The target is a HIT domain-containing protein from a Candidatus Saccharibacteria bacterium.

Target sequence: METKNDGQDVVVLETQYWRASLVSDQRSLGRMFVTLLEHKESLSELNEAEFRDLLFVTKSLEGSLRETYQPTHFNWSCLMNNAVRDCQPTHVHWHLHPRYDREVIVNGETFIDGNDDKIPHHASPETLEIIRSDLVNNIPEDI

Starting antibody Fv, numbered sequentially along each chain: VH: QVQLVQSGAEVKKPGASVKVSCKASGYSIDKSTINWVRQAPGQGLEWMGLINTYLDIINYAQKLQGRVTMTTDTSTSTAYMELRSLRSDDTAVYYCARGKNDPYLKYWGQGTLVTVSS VL: DIQMTQSPSSLSASVGDRVTITCKASQNIDRRLGWYQQKPGKAPKRLIYSNYPDGSGVPSRFSGSGSGTEFTLTISNLQPEDFATYYCQQGSGNPWTFGQGTKLEIK

The two are predicted to dock like this:
């Protein structure tokens, strides 16, 4: 199922319990899914270690995004809507949307964050790999 | 830069114990998972276990359960692996290793040869 | 435990050849697989993880592919420095099991 990004395409970070991967639609540059590796259907099923690990993930990803692209803020949401609509099992994952008040250029592509999140910007596979590589390289080694 | 430096080679008799150290620099050891992997002469890689003090996780390979202890000392940025009741088939090079933001082992120590002979 | 089986166990090839090494997982691991190169007396070196090269220092002649249970490391245009032992490792769940290794020898 396309809406369940299991990290097969463009992985930025994978910890004990979570995998963060870029989505092809970069309408906000650095947009990612952060997916729980063990199948669980709601946040209330998570244990303490999984939440501690999520804290590490947020520090890592936000730190890297700040260093790489200087977003103004980050929106995090845990949405199950598409799985239910498609009659698929829900699975815990976060949407991470970095937000910007300026354009950013990566590999010749211009990324403009509009206030309307419904207009997609599918980055080329080459550009996605450059974004991934830059973010991976800027993850802090000591958080 | 991330670096893992291990203690020197050891020769032990059967029944003894060995404690191998792995000193980390370029990162905080209490924020990562340290894996231990060994390799007997002419053989493949065998995962022994891992420790992550931040997540309160220690996992040992089942065949080593009861004989191995993995610890960290955050004040010296050093991980330790102790293997007890040594046998001749424990002769191997012992590595510490960690991932770079993933479970795949990017950073490896230089290895510590432990020889168990009478 | 997730078992990883490599094939072949060894192979001989000449400089300039193209070779493939296969790794099969006992269950679906998606793309969660690492490839390592090890030369005698040295620690393993990570080449590929989740089909990504480990960085700009890994020659483009190395590539990984596969998903689910079957994975392939391809080495094109073999160079003298590529003759080594190669291991796969699954990253799907503890214990992080390795394949038994594939020794690549010069013909």
């Amino acid at each position: 199922m396309e809406t369940k990004n299991d990290g097969q395409d463009v992985v930025v970070l994978e910890t004990q319990y979570w995998r963060a991967s870029l989505v092809s639609d970069q309408r906000s540059l650095g947009r990612m899914f952060v997916t729980l590796l063990e199948h669980k259907e709601s946040l209330s099923e998570l244990n303490e270690a999984e939440f501690r690990d999520l804290l590490f993930v947020t520090k890592s990803l936000e730190g890297s995004l700040r260093e790489t692209y200087q977003p103004t803020h980050f929106n995090w949401s845990c949405l199950m809507n598409n799985a239910v609509r498609d009659c698929q099992p829900t699975h815990v994952h976060w949407h991470l949307h970095p937000r910007y008040d300026r354009e950013v250029i990566v590999n010749g592509e211009t990324f403009i964050d509009g206030n309307d999140d419904k207009i997609p910007h599918h980055a080329s596979p080459e550009t996605l790999e450059i974004i991934r590589s830059d973010l991976v390289n800027n993850i802090p080694e000591d958080i | 830069q991330v670096q893992l430096v291990q203690s020197g080679a050891e020769v032990k008799k059967p029944g003894a114990s060995v404690k191998v150290s792995c000193k980390a620099s370029g990162y905080s050891i209490d924020k990562s998972t340290i894996n231990w992997v060994r390799q007997a002469p002419g053989q493949g890689l065998e995962w022994m276990g891992l420790i992550n003090t931040y997540l309160d996780i220690i996992n040992y390979a089942q065949k080593l359960q009861g004989r191995v202890t993995m610890t960290t000392d955050t004040s010296t940025s050093t991980a330790y692996m102790e293997l007890r009741s040594l046998r001749s088939d424990d002769t191997a090079v012992y590595y510490c290793a960690r991932g770079k933001n993933d479970p795949y082992l990017k950073y490896w120590g230089q290895g510590t040869l432990v020889t168990v002979s009478s | 435990d997730i078992q990883m089986t490599q094939s072949p166990s060894s192979l001989s090839a000449s400089v300039g050849d193209r070779v493939t090494i296969t790794c099969k997982a006992s269950q679906n691991i998606d793309r969660r697989l690492g490839w390592y190169q090890q030369k005698p007396g040295k620690a393993p070196k990570r080449l590929i993880y989740s089909n990504y090269p480990d960085g700009s220092g890994v020659p483009s002649r190395f590539s990984g592919s596969g998903s689910g249970t079957e994975f392939t490391l391809t080495i094109s245009n073999l160079q003298p420095e590529d003759f080594a032992t190669y291991y796969c490792q699954q990253g799907s769940g503890n214990p992080w099991t390795f394949g038994q290794g594939t020794k690549l020898e010069i013909k």

Every structure and outcome here is a computed prediction, and none is measured.

The first round puts aspartate in place of light Tyr49, a framework residue grazing target Arg132, and leucine in place of light Pro53, which has no lasting contact in CDR-L2. The variant shows a large loss in predicted affinity. It cannot be placed reliably on the target, and neither replacement can be singled out.

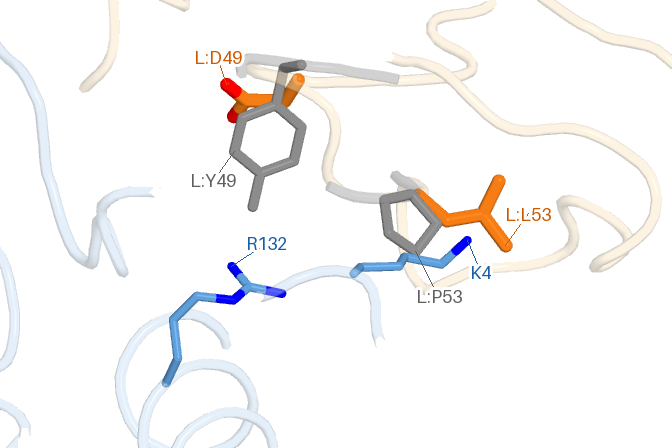
Aspartate for light Tyr49 and leucine for light Pro53 near target Lys4 and Arg132, with old side chains gray, new ones orange and target residues blue. Here and below, any dashes link polar atoms that lie close in one sampled model; a bond that most other predictions lack is treated as absent in the text.

Round two tries isoleucine in place of light Tyr49 and aspartate in place of heavy Asn101, a CDR-H3 residue that lies against target Leu13 and Ile139 and pairs backbones with Glu14. Predicted binding deteriorates sharply. The pose is uncertain, but a charge among those hydrophobic side chains may be costly.

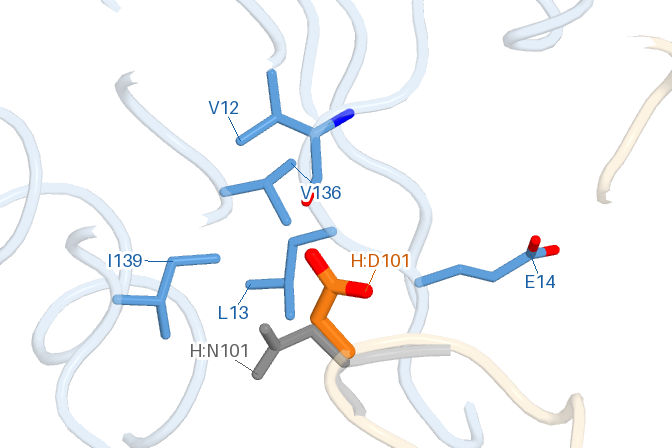
Aspartate for heavy Asn101, overlaid on the earlier pose, near target Leu13, Glu14 and Ile139.

Aspartate in place of heavy Asn101 next comes with histidine in place of light Tyr52, which in CDR-L2 rests against target Val11 and Arg132 and hydrogen-bonds to the Asp9 and Val11 backbone. Modelled affinity falls far below the running best. No dependable pose emerges, and either replacement could be responsible.

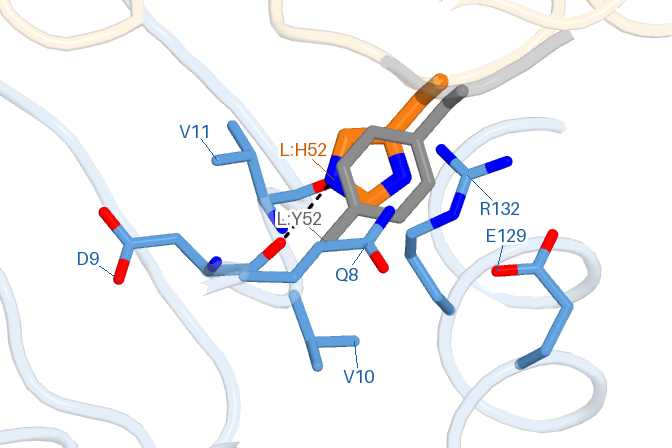
Histidine for light Tyr52 near target Asp9, Val11 and Arg132.

Round four puts threonine in place of heavy Tyr54, a CDR-H2 residue that leans on target Arg52 and hydrogen-bonds to its backbone. The prediction is reduced binding. The pose is unresolved; threonine is probably too small to cover the arginine as a ring does.

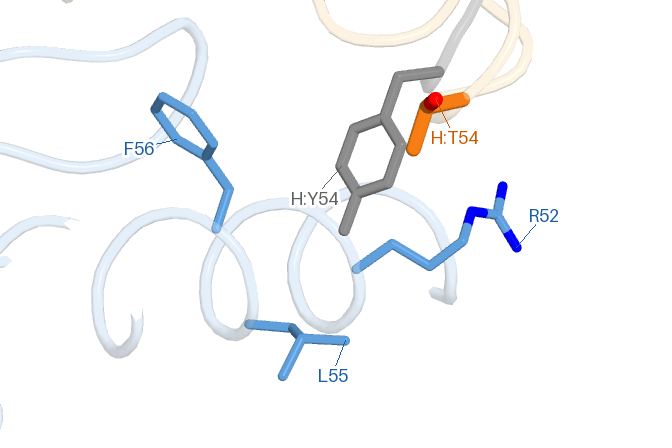
Threonine for heavy Tyr54 near target Arg52, Leu55 and Phe56.

Round five tests lysine in place of light Tyr52, the ring beside target Val11 and Arg132. The binder is expected to hold on much more loosely than the running best. Although no pose is settled, this single replacement suggests that the tyrosine's shape and hydrogen bonding matter.

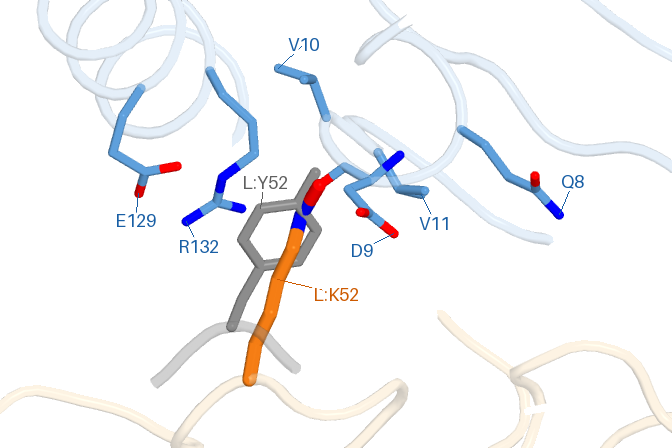
Lysine for light Tyr52 near target Asp9, Val11 and Arg132.

Round six sets tyrosine in place of heavy Leu55 and phenylalanine in place of heavy Ile57, both in CDR-H2. The leucine touches target Gln16, Arg52 and Asp53, and the isoleucine Gln16 and Tyr17. The result is a large loss in computed affinity. Two rings may crowd this patch, though no reliable pose confirms it.

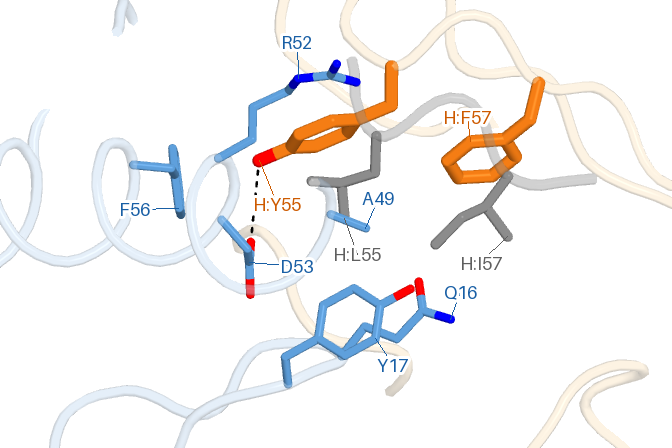
Tyrosine for heavy Leu55 and phenylalanine for heavy Ile57 near target Gln16, Tyr17, Arg52 and Asp53.

Next comes arginine in place of heavy Ile57, the neighbor of target Gln16 and Tyr17. Relative to the running best, predicted binding deteriorates. The pose is again uncertain, but the site seems to suit a compact, nonpolar side chain.

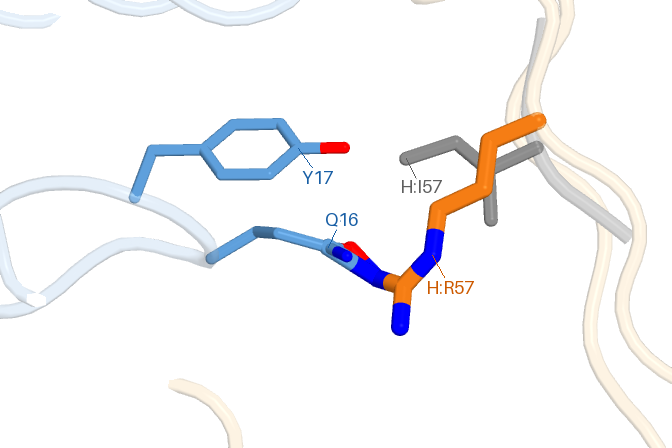
Arginine for heavy Ile57 near target Gln16 and Tyr17.

Round eight puts tyrosine in place of heavy Ser32, a CDR-H1 residue with no persistent target contact. Modelled affinity increases greatly, and this variant becomes the running best. The tyrosine lies against target Phe56 and Asp142 and hydrogen-bonds to the backbone of Glu141 and Ile143. It probably ties the target's C-terminal tail to the nearby helix, across a gap serine cannot span. Heavy Tyr107 also gains contact with target Glu141, although CDR-H3 gives up contacts with Glu14.

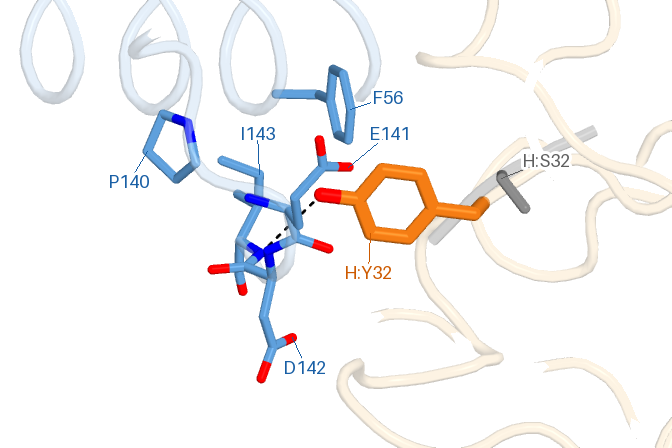
Tyrosine for heavy Ser32 near target Phe56, Glu141, Asp142 and Ile143.

With that tyrosine retained, round nine tries aspartate in place of heavy Leu55, which touches target Gln16, Arg52 and Asp53. The prediction is greatly reduced binding. No trustworthy pose results; lost nonpolar contact and repulsion from target Asp53 may outweigh any attraction to Arg52.

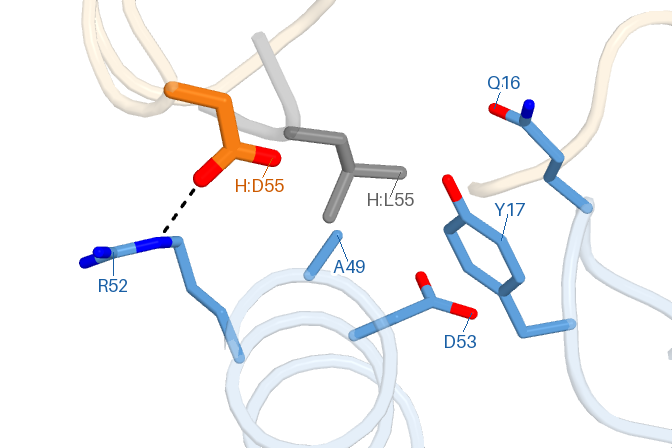
Aspartate for heavy Leu55 near target Gln16, Arg52 and Asp53.

Round ten combines threonine in place of heavy Asp102, which brushes target Glu14 from CDR-H3, with aspartate in place of light Arg31, which hydrogen-bonds from CDR-L1 to the target Asp9 backbone. The binder is expected to hold on more tightly, and both replacements join the running best. The threonine settles against target Glu14, while the aspartate forms a salt bridge with Arg19 despite sitting near Asp9. Heavy Asn101 regains its backbone pairing with target Glu14 and adds contacts with Val12 and Val136. Better charge matching is a likely reason, though the credit cannot be divided.

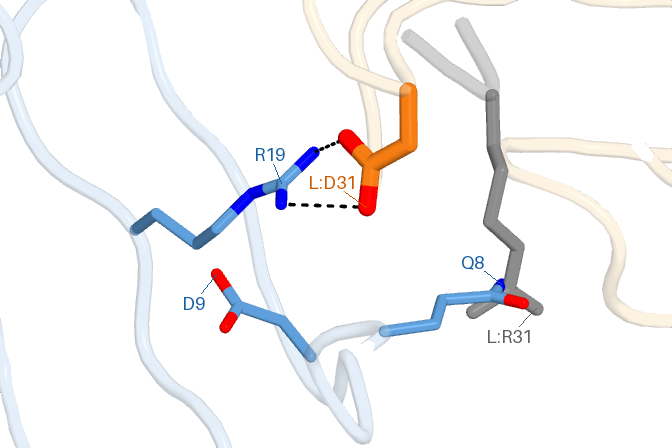
Aspartate for light Arg31 near target Gln8, Asp9 and Arg19.

Round eleven puts arginine in place of heavy Asn101, which now contacts target Val12, Leu13, Glu14 and Val136, and asparagine in place of light Tyr52, now against Lys4, Asp9, Val10 and Arg132. The variant shows a large loss in predicted affinity. The arginine touches target Leu13 and Glu14 but lacks the old backbone hydrogen bonds. The new asparagine bonds to the target Asp9 and Val11 backbone but leaves Lys4 and Val10. Either loss could contribute.

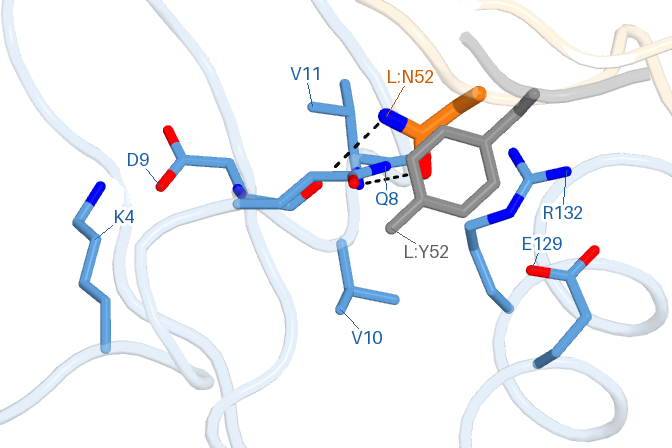
Asparagine for light Tyr52 near target Lys4, Asp9, Val10, Val11 and Arg132.

Round twelve pairs arginine in place of heavy Lys31, hydrogen-bonded from CDR-H1 to the target Ile143 backbone, with tryptophan in place of heavy Arg98, salt-bridged from CDR-H3 to Glu141. Computed binding deteriorates steeply. The new arginine touches target Ile143 but approaches the like charge of Lys59, and the tryptophan finds no lasting partner. Heavy Val2, Tyr27 and Ser28 also lose contacts with the target's tail, suggesting that the pair loosens the grip there.

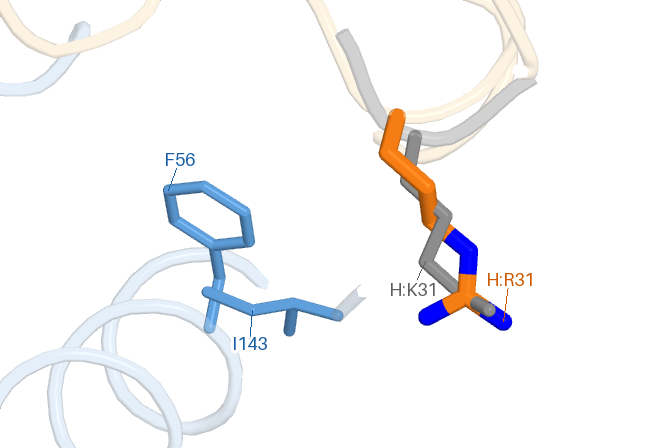
Arginine for heavy Lys31 near target Phe56 and Ile143.

Round thirteen tries tyrosine in place of heavy Lys100, another CDR-H3 residue salt-bridged to target Glu141. Modelled affinity drops far below the running best. The tyrosine meets target Leu13 and Ile139 and hydrogen-bonds to Glu141, but heavy Asn101 loses its bonds to Val12 and Glu14. The ring's contacts apparently cannot repay the missing charge and the disturbed loop.

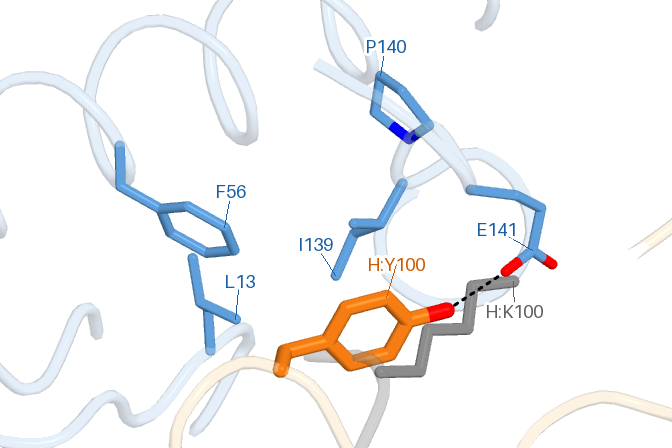
Tyrosine for heavy Lys100, with the old binder overlaid on the new pose, near target Leu13, Ile139 and Glu141.

Round fourteen puts leucine in place of heavy Lys31, which hydrogen-bonds to the target Ile143 backbone. The prediction is essentially unchanged binding, and the running best stands. Leucine rests against target Ile143, perhaps trading the hydrogen bond for a nonpolar contact of similar worth.

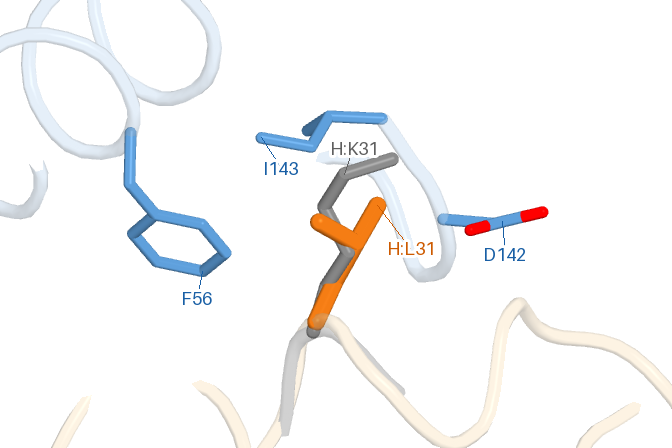
Leucine for heavy Lys31 near target Phe56, Asp142 and Ile143.

The best design overall comes from round ten and carries heavy Tyr32, heavy Thr102 and light Asp31. Its interface is modelled with confidence, and its predicted binding is far better than at the start.

Final sequence: VH: QVQLVQSGAEVKKPGASVKVSCKASGYSIDKYTINWVRQAPGQGLEWMGLINTYLDIINYAQKLQGRVTMTTDTSTSTAYMELRSLRSDDTAVYYCARGKNTPYLKYWGQGTLVTVSS VL: DIQMTQSPSSLSASVGDRVTITCKASQNIDDRLGWYQQKPGKAPKRLIYSNYPDGSGVPSRFSGSGSGTEFTLTISNLQPEDFATYYCQQGSGNPWTFGQGTKLEIK

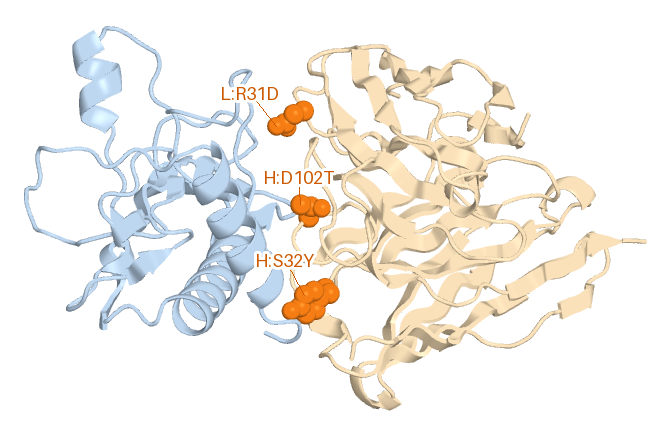
The final complex, with the target pale blue, the binder pale orange and side chains that differ from the start as orange spheres.

Against this target, the predictions favor a firm hold on the acidic tail: heavy Tyr32 between target Phe56 and the tail's backbone, with positive heavy Arg98 and Lys100 at Glu141. Heavy position 31 accepts lysine or leucine. Along the target strand at Val12 to Glu14, they favor small, neutral heavy Asn101, and heavy Thr102 together with light Asp31 facing target Arg19. They also favor tyrosines at heavy 54 and light 52, against target Arg52 and Arg132, and aliphatic residues at heavy 55 and 57.

They disfavor aspartate at heavy 55, arginine at heavy 57 and a ring at heavy 100. Charges at heavy 101, tryptophan at heavy 98, paired rings at heavy 55 and 57, and replacements of light Tyr49 also fare poorly, although each appears only in combination.